Nanobody substitutions against a YpoC-like domain

The target is a YpoC-like domain-containing protein from Pontibacillus yanchengensis.

Target sequence: MYSIDSIDTWKKERDYIASLYKSRQNQKASSCMEKHIIGFIQSLYQLNEREYRDDASIHKDIEGFQYKPMNTVDRLTFIDHSKQHYHAYIQLDELYESLEKQFAKAKVLKKKDQS

Starting nanobody, numbered sequentially along the chain: QVQLVESGGGPVEAGGSLRLSCAASGRTSDIYRMAWFRQAPGKEREFLSVLNWKTGSPSIADSVKGRFTMSRDPAKITVYLQMNGLKPEDTAVYYCAASSSILGKDITSEDEYTDWGQGTQVTVSS

All structures and binding effects here are computed, and would need experiments to confirm them.

The variant with T to R at position 55 and L to M at position 103 is predicted to behave much like the starting design. In CDR2, R55 trades a hydrogen bond with target D54 for a salt bridge. In CDR3, the flexible M103 leaves target I41 and reaches H59 and V73. These may be even exchanges, and the start remains the working design.

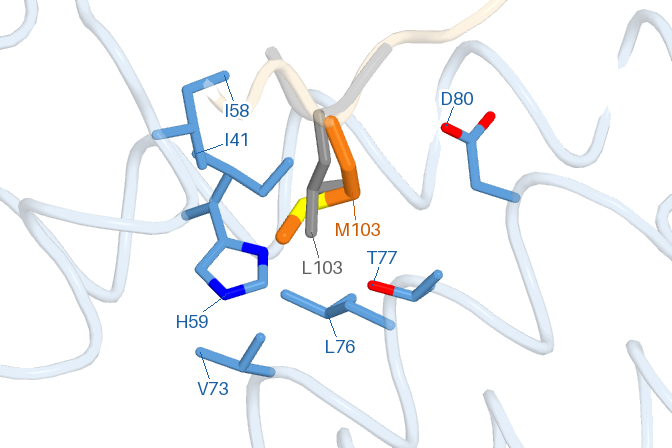
L to M at binder position 103 near target I41, H59 and V73, with the old side chain gray, the new one orange and target residues blue. Dashes in these pictures mark polar contacts in a single prediction; some don't hold up in repeat predictions, and the text doesn't count them.

There is reason to expect that S to N at position 100 with I to V at position 102 weakens binding. No reliable pose emerges. In the working design, S100 only grazes target D80, while I102 rests against E34, I37 and D80. Either change could be responsible, and neither is kept.

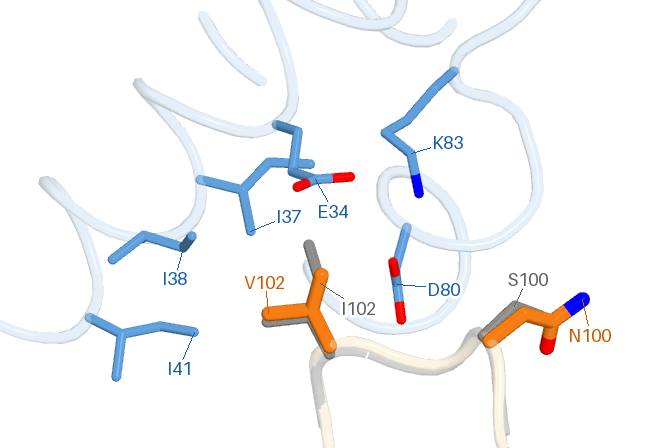
S to N at position 100 and I to V at position 102, with target E34, I37, I38 and D80.

Predicted engagement of the target wanes with S to L at position 100 and I to V at position 102. L100 merely brushes target K83, so its hydrophobic bulk finds little to cover. The shorter V102 loses its packing on target D80 but meets I38. The pair is dropped.

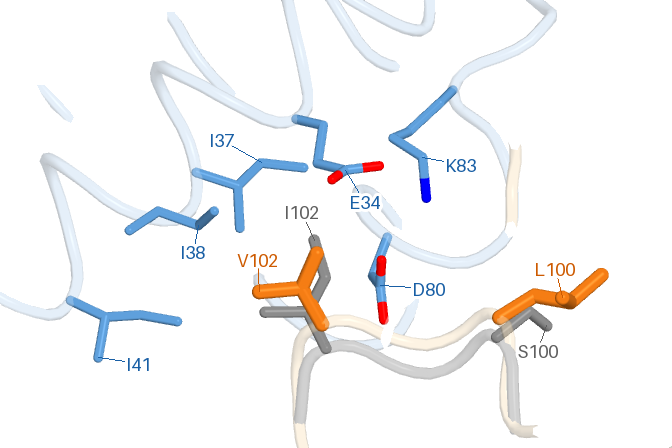
S to L at position 100 and I to V at position 102, with target I38, D80 and K83.

The variant with N to K at position 52 and I to N at position 107 behaves as a poorer binder in the model. K52 gains a salt bridge with target D54, but the polar N107 loses isoleucine's contact with D55, and binder G104 loses its backbone bond to target I58. The added charge pair apparently cannot offset these losses, and the working design stands.

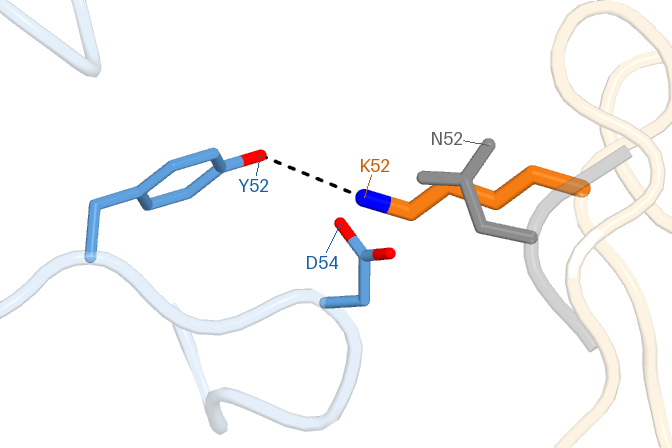
N to K at position 52, beside target Y52 and D54.

S to N at position 57 with S to G at position 101 is expected to strengthen binding. N57 in CDR2 hydrogen-bonds to target D54 as serine did, G101 still only skims D80, and binder I102 shifts from target E34 to the hydrophobic I38. Glycine may let CDR3 settle more comfortably, though the contacts explain little. This becomes the working design.

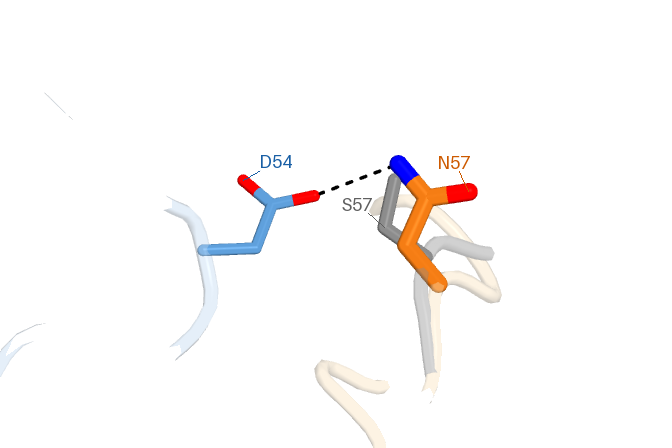
S to N at position 57, beside target D54.

With L to I at position 103 and K to W at position 105, modelled engagement declines. I103 contacts target I41 and D80 where leucine contacted L76. W105 meets only target H59, as lysine did, so the large ring seems to find little extra surface in this pose. The variant is set aside.

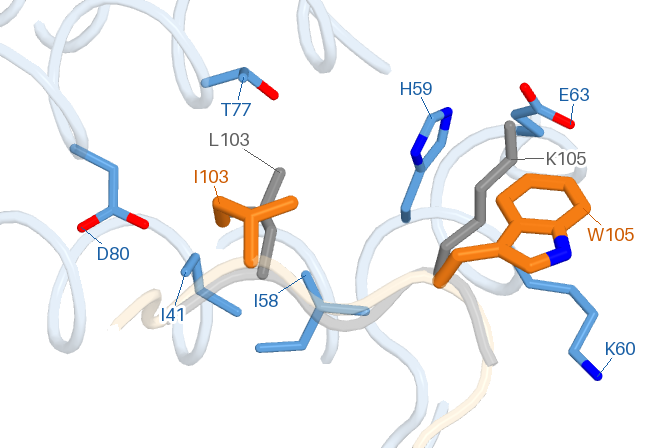
L to I at position 103 and K to W at position 105, with target I41, H59 and D80.

The variant with N to Y at position 52 and I to M at position 102 is a severely compromised binder by prediction. It has no dependable pose. Tyrosine might crowd target D54, or methionine might fit I37 and I38 less well than the branched isoleucine. Neither is retained.

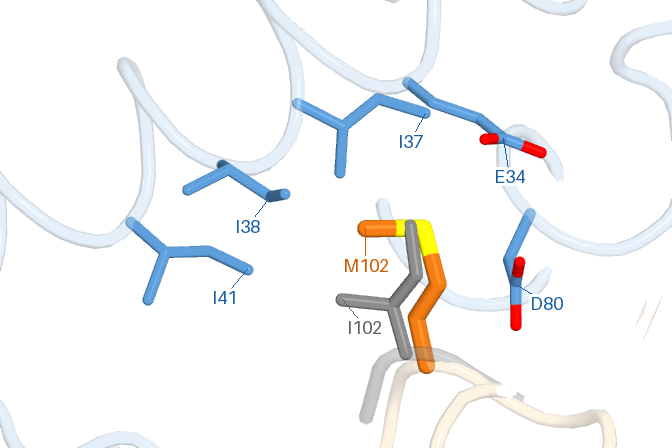
I to M at position 102, with target I37, I38 and D80.

There is reason to expect much weaker binding from G to K at position 101 with I to V at position 102. K101 hardly reaches target D80 and forms no salt bridge, while V102 keeps isoleucine's partners. Binder N57 and S59 lose packing on target D54 and D55, and G104 loses its backbone bond to target H59. Replacing glycine may disturb the loop, and the variant is discarded.

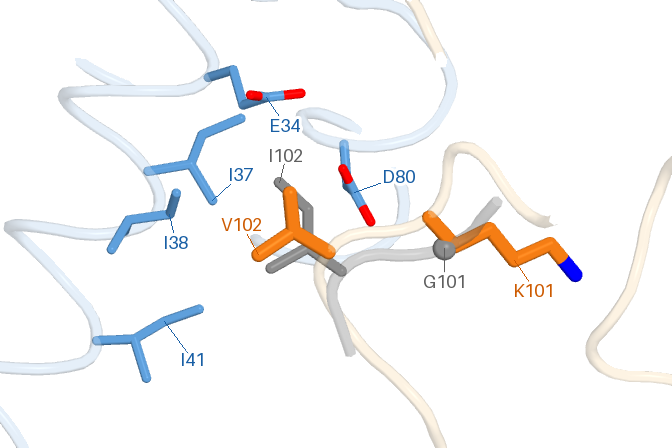
G to K at position 101 and I to V at position 102, with target I37, I38 and D80.

Computed engagement falls sharply with K to Y at position 105 and I to G at position 107. The binder cannot be placed with confidence. Glycine removes the side chain that lay against target D55 and may loosen CDR3, though tyrosine's effect near H59 cannot be separated. The working design is unchanged.

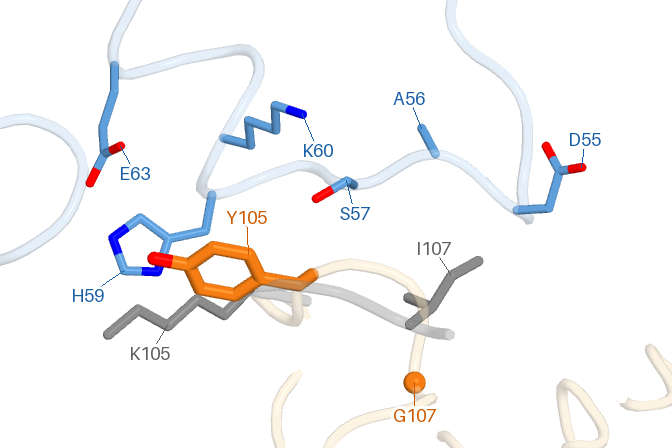
K to Y at position 105 and I to G at position 107, with target D55, S57 and H59.

The variant with N to D at position 57 and L to I at position 103 is modelled as roughly equivalent to the working design. D57 replaces a hydrogen bond to target D54 with a nearby like charge, while I103 spreads over target I37, I41, I58 and L76. Repulsion and better packing may cancel. Neither is carried forward.

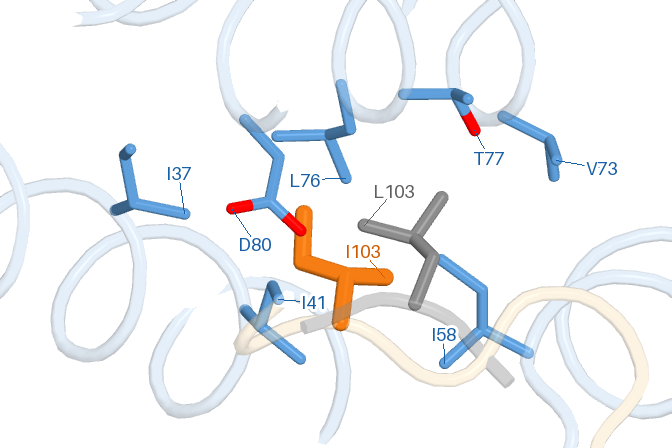
L to I at position 103, with target I37, I41, I58 and L76.

I to V at position 102 with G to S at position 104 is expected to make binding neither stronger nor weaker. V102 gives up packing on target D80, while S104 adds hydrogen bonds to the backbone of A56 and I58. Valine is thus tolerated in this pairing, so it cannot simply be blamed for the earlier losses. The working design stays.

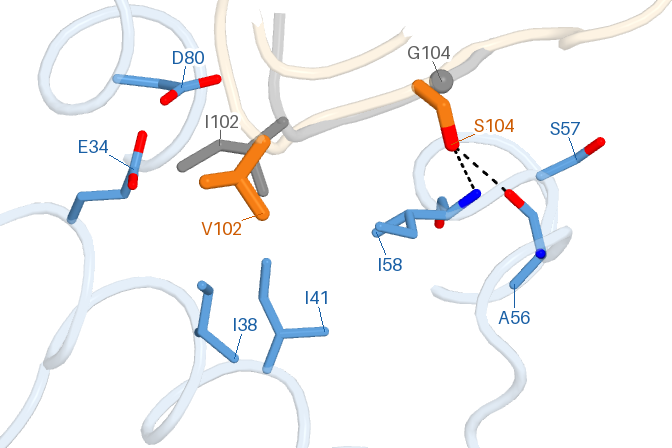
I to V at position 102 and G to S at position 104, with target A56, I58 and D80.

Predicted engagement weakens with G to I at position 101 and L to F at position 103. I101 scarcely meets target D80. F103 covers a broad patch including target I41, I58, I62, V73 and L76, but binder G104 loses its backbone pairing with target I58 and H59. The added bulk may displace the loop, and the pair is dropped.

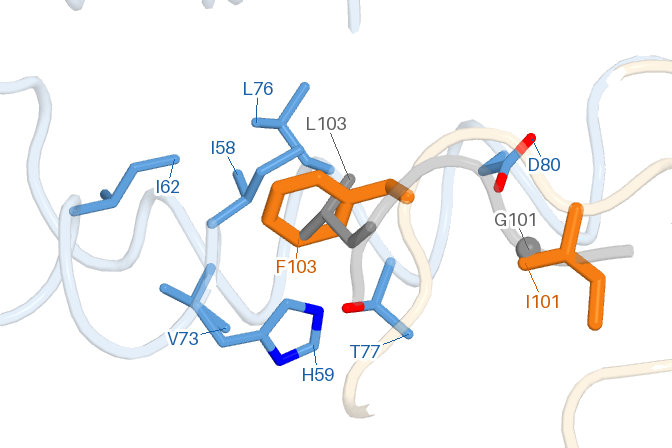
G to I at position 101 and L to F at position 103, with target I58, I62, V73 and L76.

The variant with N to H at position 52 and S to D at position 59 behaves as a far poorer binder in the model. No trustworthy pose is found. Aspartate would put a negative charge where serine hydrogen-bonded to target D55, and histidine adds bulk beside D54. Either could upset CDR2, and neither is kept.

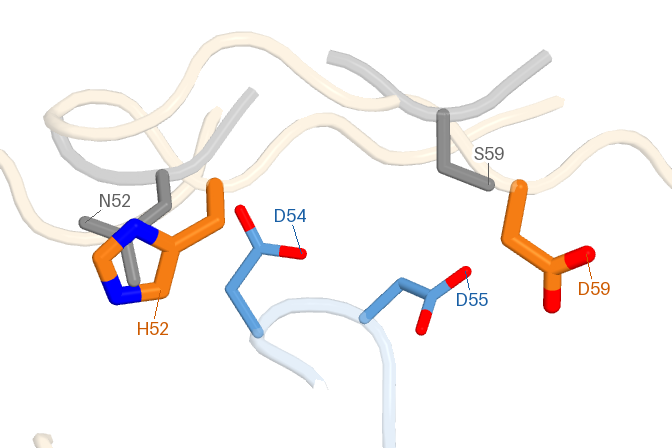
N to H at position 52 and S to D at position 59, with target D54 and D55.

There is reason to expect that L to K at position 103 with D to W at position 106 greatly weakens binding. The pose is again uncertain. Lysine would bring a charge to the hydrophobic surface around target L76, and tryptophan replaces a residue that only skirted S57 and K60. Both are discarded.

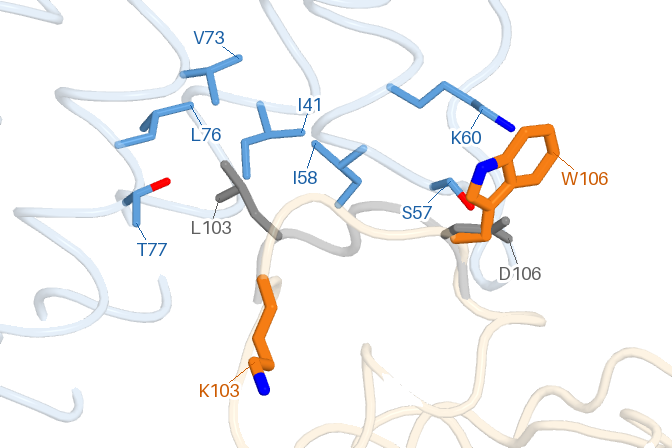
L to K at position 103 and D to W at position 106, laid onto the earlier design's pose near target S57, K60 and L76.

Modelled engagement intensifies greatly with P to A at position 58 and K to W at position 105. The pose shifts, and A58 in CDR2 makes a backbone hydrogen bond to target D55, where proline had no lasting contact. W105 extends beyond target H59 to I58, V73, L76 and T77, and pairs with the backbone of I58 and H59. Binder K54 loses its salt bridge to target E34. Since W105 found no such site alongside I103 earlier, removing the rigid proline may permit this fit, though neither substitution is isolated. This becomes the working design.

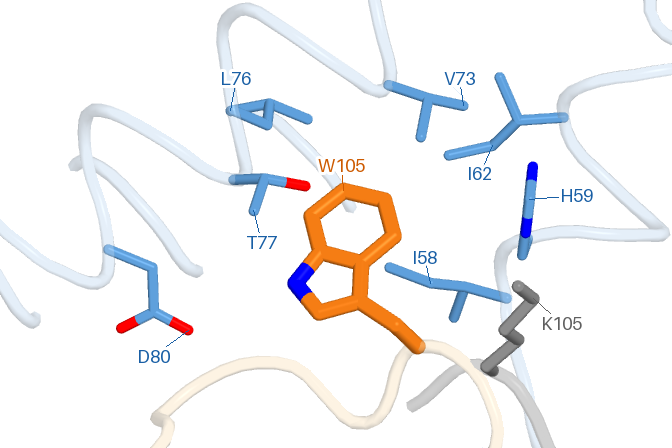
K to W at position 105, with target I58, H59, V73, L76 and T77.

The variant with L to I at position 103 and D to N at position 106 is predicted to be an improved binder. I103 keeps leucine's hydrophobic partners and adds packing on target D80, while binder W105 reaches target I62. N106 stays peripheral but removes a negative charge, which may suit this acidic site. Given its mixed earlier results, any benefit from I103 seems to depend on context. Both enter the working design.

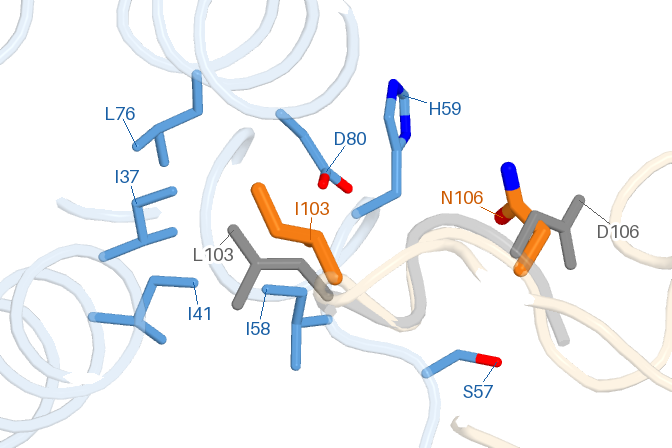
L to I at position 103 and D to N at position 106, with target I41, S57, L76 and D80.

N to T at position 57 with N to W at position 106 is expected to make binding much weaker. W106 gains contacts with target H59 and T77, but T57 no longer reaches D54, and binder N52 and T55 lose their hydrogen bonds to it as well. That loosened hold plausibly outweighs the new packing. The variant is not kept.

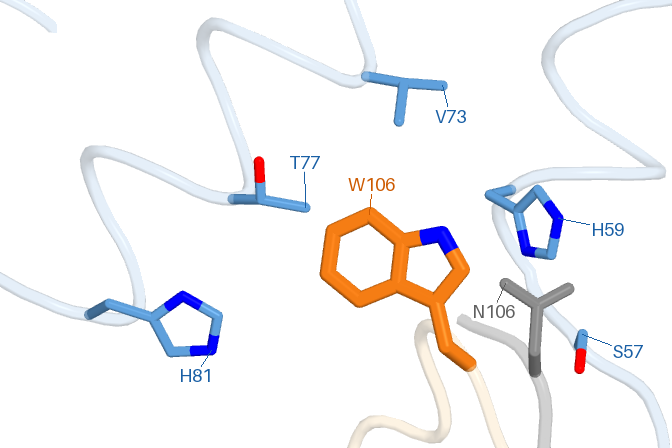
N to W at position 106, with target S57, H59 and T77.

The best design overall carries N57, A58, G101, I103, W105 and N106. Its modelled interface is confident, and it is predicted to bind far better than the start.

Final sequence: QVQLVESGGGPVEAGGSLRLSCAASGRTSDIYRMAWFRQAPGKEREFLSVLNWKTGNASIADSVKGRFTMSRDPAKITVYLQMNGLKPEDTAVYYCAASSGIIGWNITSEDEYTDWGQGTQVTVSS

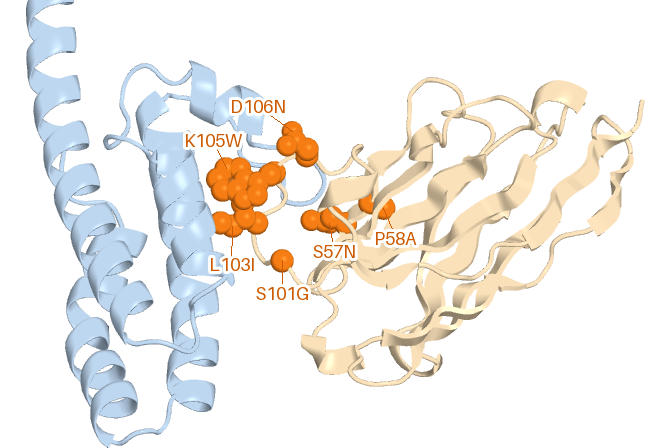
The final complex, with the target pale blue, the binder pale orange and the side chains that differ from the start as orange spheres.

The predictions favor hydrophobic CDR3 side chains against the target's helices: isoleucine at binder position 102 for target I37 and I38, isoleucine or leucine at 103 for I41, I58 and L76, and tryptophan at 105, paired with alanine at 58, for I62, V73 and L76. Backbone hydrogen bonds hold this loop to target S57, I58, H59 and D80, with a small residue at binder position 104 and isoleucine at 107. In CDR2, they favor compact, neutral polar residues, N52, T55, N57 and S59, around target D54 and D55.

They disfavor variants with larger residues at binder positions 52, 100 or 101, tryptophan at 106, lysine at 103, aspartate at 59, or asparagine or glycine at 107, although each was tried only alongside another substitution. Extra contacts appear to help little when they cost the hold on target D54 or the backbone pairing with I58 and H59.